The target is a DUF4197 domain-containing protein from Gammaproteobacteria.

Target sequence: MRRRLISFIASGALAAAATTAGAQSLGDRFKQFVGGLDGGDASAQQLPESEVVSGLRSALADGASAAVTQLGQTDGFWGNAARRIPLPGWMGQASSALRGAGFGDQLDSFQLSMNRAAEQATAEAGPIVRETINNMSVRDAYDILQGSDTAATEYLRKQAGDDLAAKFEPIITNTTAQSQAVSRYEALTSRAKPMLAFVPGMNLDVNDYVTQQALDGLFAVIGQQEQKIRANPAAAGSAIAKKVFSTVSR

Starting minibinder sequence: SIKDLEDAIILIIIAILVLKHMVKELEEKIKKGKNTEENKKMIKILKAIIKILKEILKELVKEYKKAQ

Backbone model:
């Protein structure tokens, strides 16, 4: 790191003295910083490693905050057709017949309860995601910047996924336990267990299902925010994030 | 016993679902050439049972809606 910073300062001074600094985009400098780019020049060493890591952390914090705010509010899952958690197990497969028999209100209440639980759990995701971003190594930051347009989201899911699941599960369990519709489902599933054993997906743990659906929704929205910033760095919420992602913009 | 009627309706819907999945499994075995004539006979029996259960379900739903 110190060798790269010293080389960056010396190389930047030489490059700046020899050329119009406005002719070299931040994208060219940043591509060459990681050492795998064609036609490298000394100006590729001008961004300090601390600015690269800070810019990536800022962009991930912006995306994570947006996702938590969007999904963690009332109707964050329920009010969004792309994020709405569907009925699980036999209820999903039997939903047309159950509605035809007059159980539509119970199905709607059940589905609403699941989505409310996901919203409440997701509202508490911020500290874990923030801690994971703050613990990101310099090496991981560079790998992420050169990776896919969802590489940062994949990193967050890999590093934080288990901690988030452990945080979500008690919140979801407590919220669904207050639902009469969920309690009715659990009682009926227990009585029907011998028949349900012969049908795939009929013995679904509601709380585990909602936990996984909430995590999937959270990381889908984080990934969408990451893709937006990579495609248009001006959309980043901070000046340092805009600077960093402007250098890798496609 | 409105709750007993609800339970009966839901359990019959589950039973119909189970039988439909069993028919699907037998249809897949027929595509693979396994016990084709025996499986065709079983499918006919299962479909007849499903038809009877649907008729019973229709009557139970009718009674349930009257009881509301």
């Amino acid at each position: 790191m110190r060798r790269r910073l010293i080389s960056f300062i010396a190389s930047g001074a030489l490059a700046a003295a020899a050329t119009t600094a406005g002719a070299q985009s931040l994208g060219d400098r940043f591509k060459q910083f990681v050492g795998g780019l064609d036609g490298g020049d000394a100006s590729a060493q001008q961004l300090p490693e601390s600015e690269v890591v800070s810019g990536l952390r800022s962009a991930l914090a912006d995306g994570a905050s947006a996702a938590v705010t969007q999904l963690g509010q009332t109707d964050g899952f329920w009010g969004n057709a792309a994020r709405r958690i569907p009925l699980p197990g036999w209820m999903g497969q039997a939903s047309s017949a159950l509605r035809g028999a007059g159980f539509g209100d119970q199905l709607d209440s059940f589905q609403l309860s699941m989505n409310r639980a996901a919203e409440q759990a997701t509202a508490e995701a911020g500290p874990i995601v923030r801690e994971t971003i703050n613990n990101m190594s310099v090496r991981d930051a560079y790998d992420i910047l050169q990776g896919s347009d969802t590489a940062a989201t994949e990193y967050l899911r890999k590093q934080a996924g288990d901690d988030l699941a452990a945080k979500f599960e008690p919140i979801i369990t407590n919220t669904t336990a207050q639902s009469q519709a969920v309690s009715r489902y659990e009682a009926l599933t227990s009585r029907a267990k011998p028949m349900l054993a012969f049908v795939p997906g009929m013995n679904l743990d509601v709380n585990d299902y909602v936990t996984q659906q909430a995590l999937d929704g959270l990381f889908a929205v984080i990934g969408q925010q990451e893709q937006k910033i990579r495609a248009n760095p001006a959309a980043a919420g901070s000046a340092i994030a805009k600077k960093v992602f402007s250098t890798v913009s496609r | 016993s409105i709750k007993d009627l609800e339970d009966a309706i839901i359990l019959i819907i589950i039973a119909i679902l189970v039988l439909k999945h069993m028919v699907k499994e037998l249809e897949e075995k027929i595509k693979k050439g396994k016990n084709t004539e025996e499986n065709k006979k079983m499918i006919k029996i299962l479909k007849a049972i499903i038809k009877i259960l649907k008729e019973i379900l229709k009557e139970l739903v009718k009674e349930y809606k009257k009881a509301q």

Nothing here is measured in a lab: the structures and the outcomes alike are computer predictions.

The binder's Ile13 packs against target Ala97 and Leu98, and its Leu17 against target Gln93 and Ala94. How does I13L+L17F compare with the template, meaning the best design so far, here the starting one?

Result: The mutant ranks worse, and the model cannot place it on the target with confidence. Leucine branches differently from isoleucine and phenylalanine is bulkier than leucine, so either could spoil a close fit despite being hydrophobic.

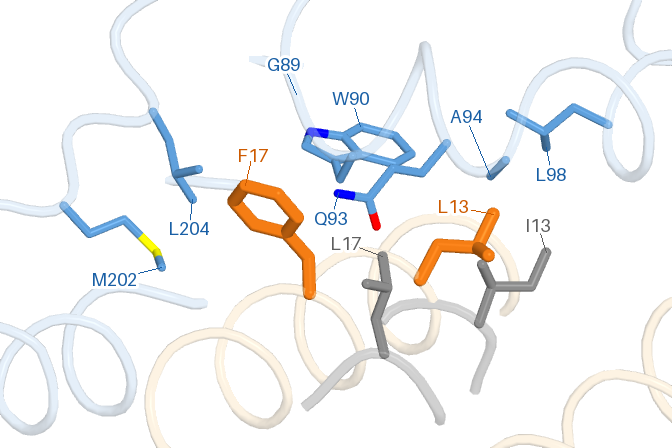
I13L+L17F near target Trp90, Gln93, Ala94 and Leu98, with old side chains in gray, new ones in orange and target residues in blue. Dashes in these pictures mark polar contacts in a single prediction; a bond that most other predictions lack is treated as absent in the text.

Lys3, at the start of the binder's first helix, only grazes target Arg184. What happens when K3E reverses its charge?

Result: Computed binding goes up sharply, and this mutant becomes the template. Glu3 still only grazes Arg184, while binder Ile10 gains a contact with target Leu98. The likely benefit is electrostatic, since a negative charge now lies near the arginine in place of a positive one.

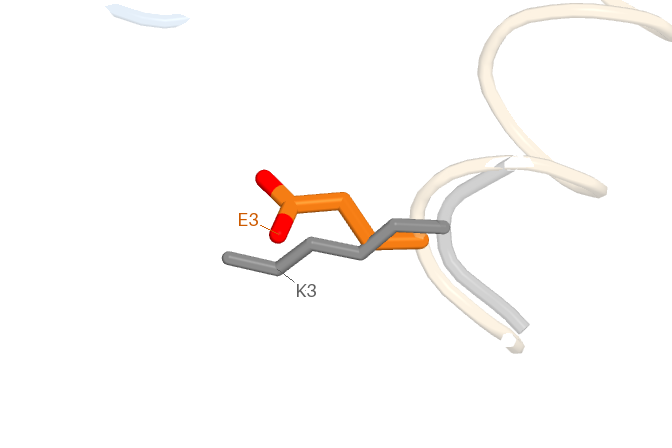
K3E, with no target residue close enough to be drawn.

In the new template, binder Ala15 touches target Met195, and Leu17 rests against target Trp90, Gln93 and Met202. What does A15K+L17D do?

Result: It underperforms badly in silico, with no reliable bound arrangement. Both replacements add charge, but aspartate is the stronger suspect, since a carboxylate is costly to bury against tryptophan and methionine.

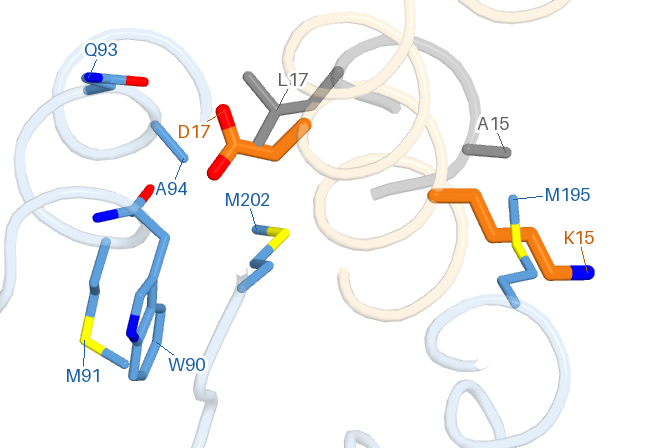
A15K+L17D near target Trp90, Gln93, Met195 and Met202.

Binder Glu6 forms a salt bridge with target Arg184 and leans on Phe103, while binder Ile10 sits among target Trp90, Leu98, Phe103 and Leu188. How does E6Q+I10Y fare?

Result: This pair ranks far worse, and its position on the target is uncertain. Glutamine lacks the charge for a salt bridge, and tyrosine brings a large ring and a hydroxyl into a hydrophobic cluster. Either could account for the loss.

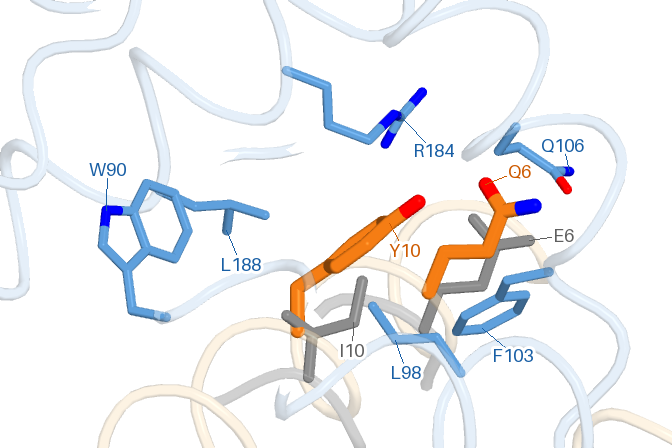
E6Q+I10Y near target Trp90, Leu98, Phe103, Arg184 and Leu188.

The binder's Asp7 pairs with target Arg184 and Arg191 and touches Leu188. One turn along, its Leu11 meets target Leu188, Arg191 and Ala192. What follows from D7Q+L11I?

Result: Computed binding goes down steeply, leaving no trustworthy model of the complex. Removing the charge between two arginines probably matters, although isoleucine's branching near the backbone may also disturb the packing.

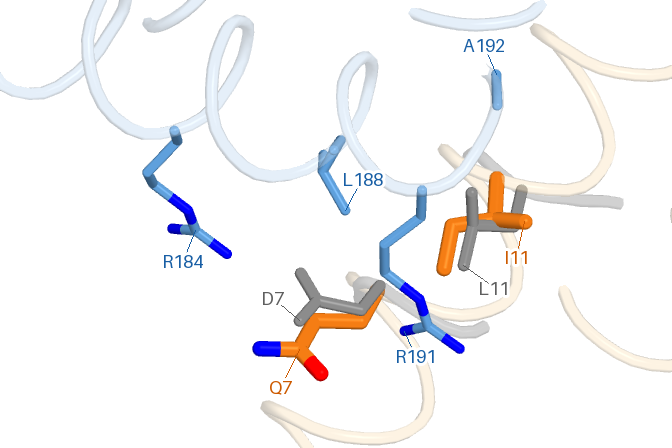
D7Q+L11I near target Arg184, Leu188, Arg191 and Ala192.

On the binder's second helix, Tyr64 lies against target Phe103, and Lys65 donates a hydrogen bond to the backbone of target Gly100. Where does Y64I+K65W rank?

Result: It ranks far worse than the template and cannot be docked with confidence. The short, branched isoleucine may not reach Phe103, and a rigid tryptophan may be unable to mimic lysine's flexible approach to the backbone.

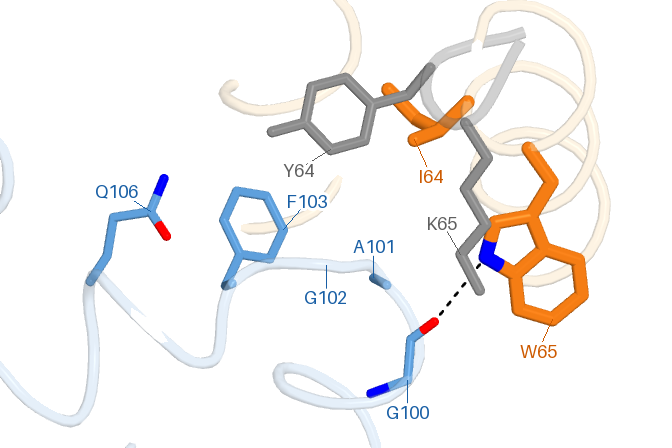
Y64I+K65W near target Gly100, Ala101, Gly102 and Phe103.

Consider again binder Glu6, which contacts target Arg184 and Phe103, and binder Leu11, which contacts target Leu188, Arg191 and Ala192. What is the effect of E6Q+L11Q?

Result: The mutant underperforms by a wide margin in silico, and no dependable binding geometry emerges. It gives up an acidic group and makes a hydrophobic contact polar. Both mutants containing E6Q fare poorly, but each carries a second replacement, so the role of Glu6 remains an inference.

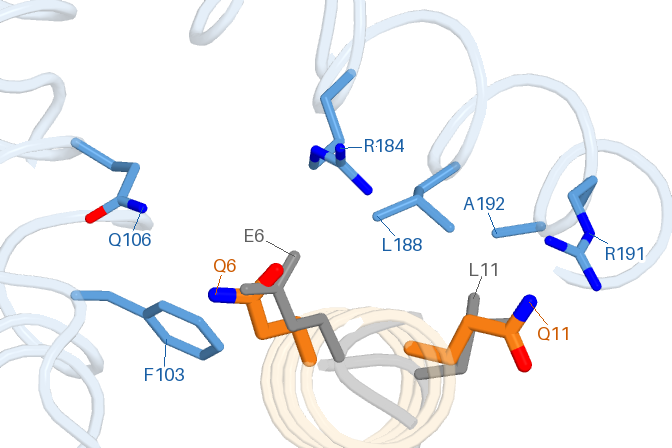
E6Q+L11Q near target Phe103, Arg184, Leu188, Arg191 and Ala192.

Binder Ile2 has no lasting contact with the target, whereas Tyr64 packs against target Phe103. How does the template respond to I2L+Y64K?

Result: Computed binding goes up, and both replacements are carried forward. Leu2 stays clear of the target, and Lys64 keeps the contact with Phe103, so an aromatic ring is not required here. Lysine's long hydrocarbon stem may cover the target's ring in a way isoleucine cannot, though the gain cannot be assigned to either replacement alone.

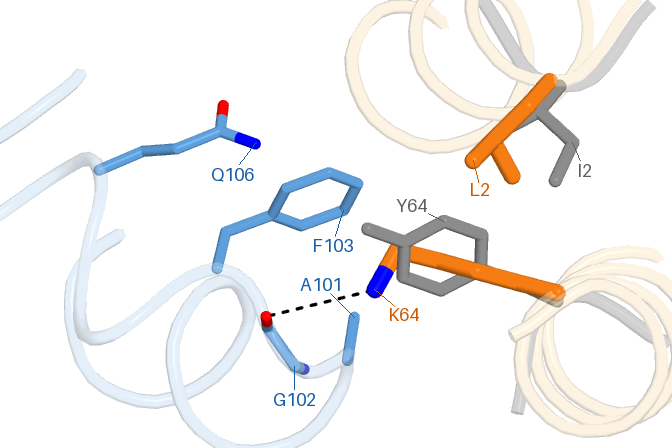
I2L+Y64K with target Ala101, Gly102, Phe103 and Gln106.

The binder's Glu3 brushes target Arg184, and its Ala15 touches target Met195. What comes of E3S+A15L?

Result: This mutant ranks far worse. Ser3 and Leu15 keep the same partners, but the interface shifts around them. Binder Leu17 gains target Ala94, and binder Lys64 gains a hydrogen bond to the backbone of target Ala101. Meanwhile binder Ile10, Leu11 and Ile14 lose target Trp90, Arg191 and Ala192, respectively. Losing the negative charge at position 3 is a plausible cause, given the effect of K3E, though the branched Leu15 might also nudge the helix aside.

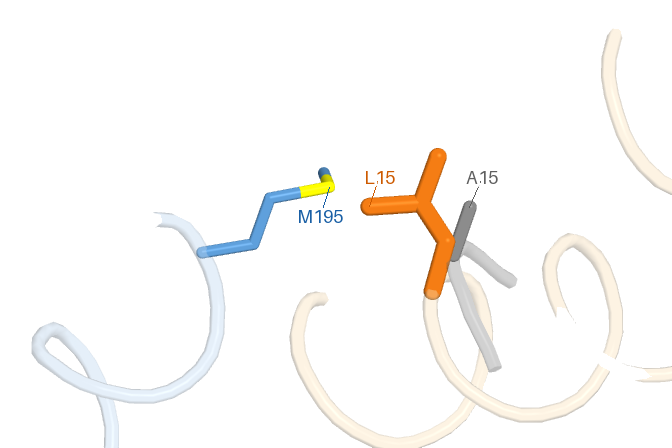
A15L beside target Met195.

Further along the first helix, binder Glu25 skims target Phe198, while Met42 in the second helix makes no stable target contact. What does E25S+M42A change?

Result: It outperforms the template in silico and takes its place. Neither Ser25 nor Ala42 holds a contact with the target, so the contacts do not explain the gain. Removing a charge from beside a hydrophobic ring may help, as might a subtle change in the binder's own fold.

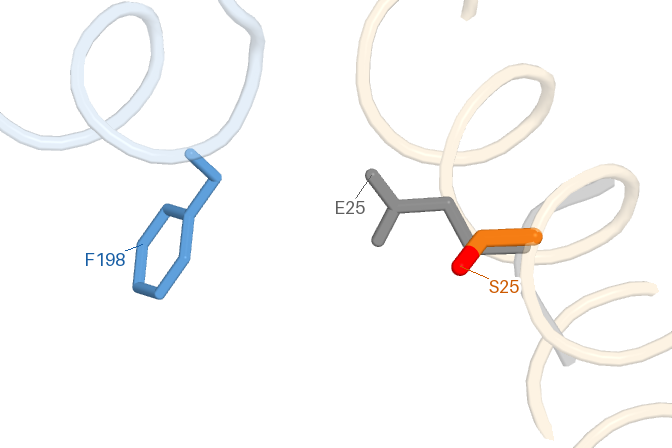
E25S beside target Phe198.

Binder Ala15 now makes only glancing contact with target Met195. What happens with the single replacement A15R?

Result: The ranking is essentially unchanged, and the template stays. Arg15 packs against Met195, but the added contact brings no predicted benefit. This position evidently has room for a long, positively charged side chain, which supports the suspicion that L17D was the main problem in A15K+L17D.

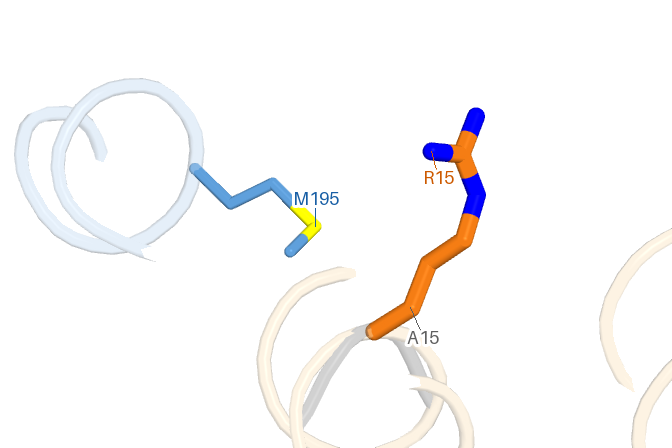
A15R beside target Met195.

Asp4 and Lys32 lie near opposite ends of the binder's first helix, and neither keeps in contact with the target. How does D4E+K32R compare?

Result: Computed binding holds about level, so neither replacement is kept. Glu4 and Arg32 also remain off the interface. Each preserves its predecessor's charge, which probably leaves the target facing much the same surface.

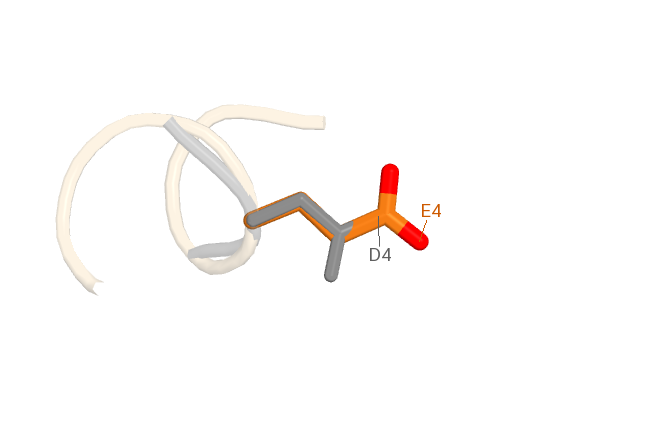
D4E, with no target residue close enough to be drawn.

Lys34 in the binder's loop and Lys41 in its second helix have no regular partner on the target. What about K34E+K41R?

Result: The mutant performs on a par with the template in silico and is not adopted. Neither new residue engages the target. Unlike K3E, this lysine-to-glutamate replacement comes with no gain, which suggests that an acidic group helps through its location and not merely through the binder's net charge.

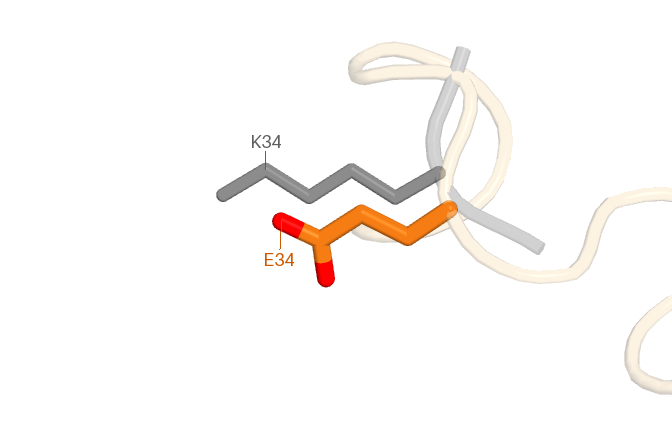
K34E, with no target residue close enough to be drawn.

Binder Ile9 packs against target Phe103, and binder Leu17 against target Trp90, Gln93 and Met202. How does I9V+L17N turn out?

Result: Computed binding goes down heavily, and the binder has no convincing placement. Valine offers less surface to Phe103, and asparagine puts a polar amide against a largely hydrophobic patch. Mutants with Phe, Asp or Asn at position 17 all lose ground, hinting that leucine's size and oiliness both matter, though none tests that position alone.

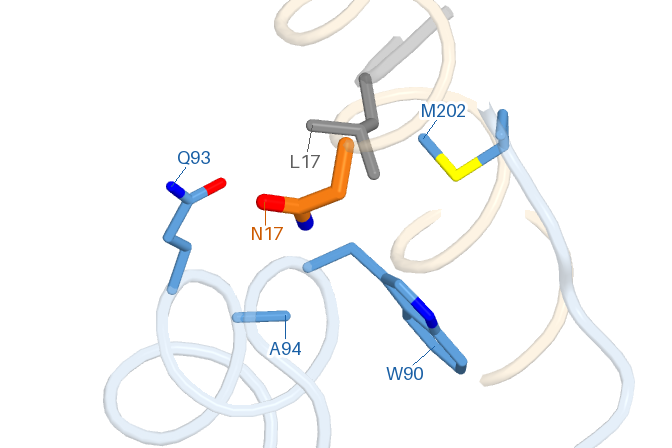
L17N near target Trp90, Gln93, Ala94 and Met202.

The binder's Ile10 contacts target Trp90, Leu98, Phe103 and Leu188. What does I10F do by itself?

Result: It ranks far worse, and the template stands. Phe10 keeps Leu98 and Leu188 but loses Trp90 and Phe103, and binder Ile14 loses target Leu196. The ring probably fits poorly and displaces the helix. Since phenylalanine has no hydroxyl, shape alone may also have been enough to hurt the earlier mutant containing I10Y.

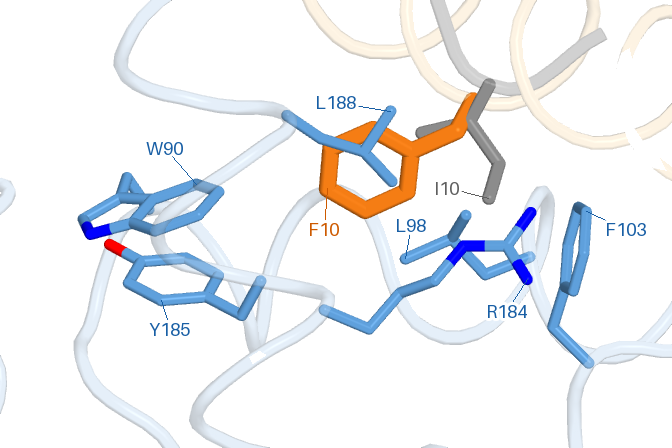
I10F near target Trp90, Leu98, Phe103 and Leu188.

The best design overall carries I2L+K3E+E25S+M42A+Y64K. It ranks far better than the starting binder, and its interface is predicted with confidence.

Final sequence: SLEDLEDAIILIIIAILVLKHMVKSLEEKIKKGKNTEENKKAIKILKAIIKILKEILKELVKEKKKAQ

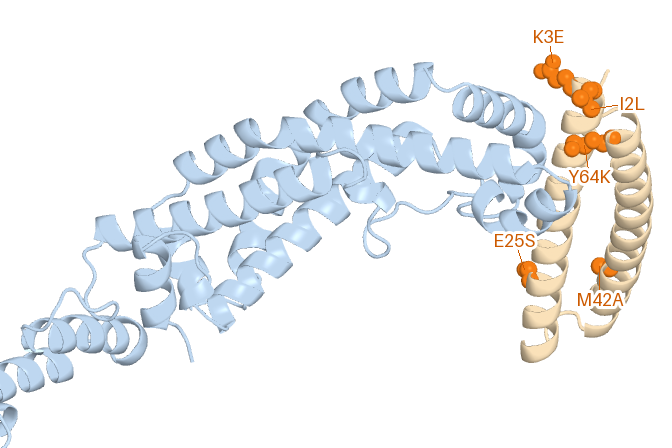
The whole final complex, with the target in pale blue, the binder in pale orange and the side chains that differ from the start as orange spheres.

For this target, the predictions favor a helix with a closely fitted aliphatic face. Binder Ile9, Ile10, Ile13, Ile14 and Leu17 together cover the hydrophobic surface around target Trp90, Leu98, Phe103 and Leu188, with Leu11 alongside against target Arg191. Binder Val18, His21 and Met22 extend the interface over target Met195, Phe198, Val199 and Met202, and His21 hydrogen bonds to target Gln93, although these three binder positions are untested.

The predictions also favor acidic side chains near target Arg184 and Arg191. Binder Glu6 and Asp7 form the salt bridges, and the nearby Glu3 gives the clearest gain from a single replacement. On the second helix, binder Val61 meets target Ala101, and a long side chain at position 64, lysine or tyrosine, covers target Phe103. Binder position 15 accepts alanine or arginine, and the replacements tried at 4, 32, 34 and 41 make little difference.

The clearest thing to avoid is an aromatic ring at binder position 10. On the evidence of paired replacements, the predictions also argue against polar residues at 11 or 17, extra bulk at 17, and neutralizing the acids at 3, 6 and 7.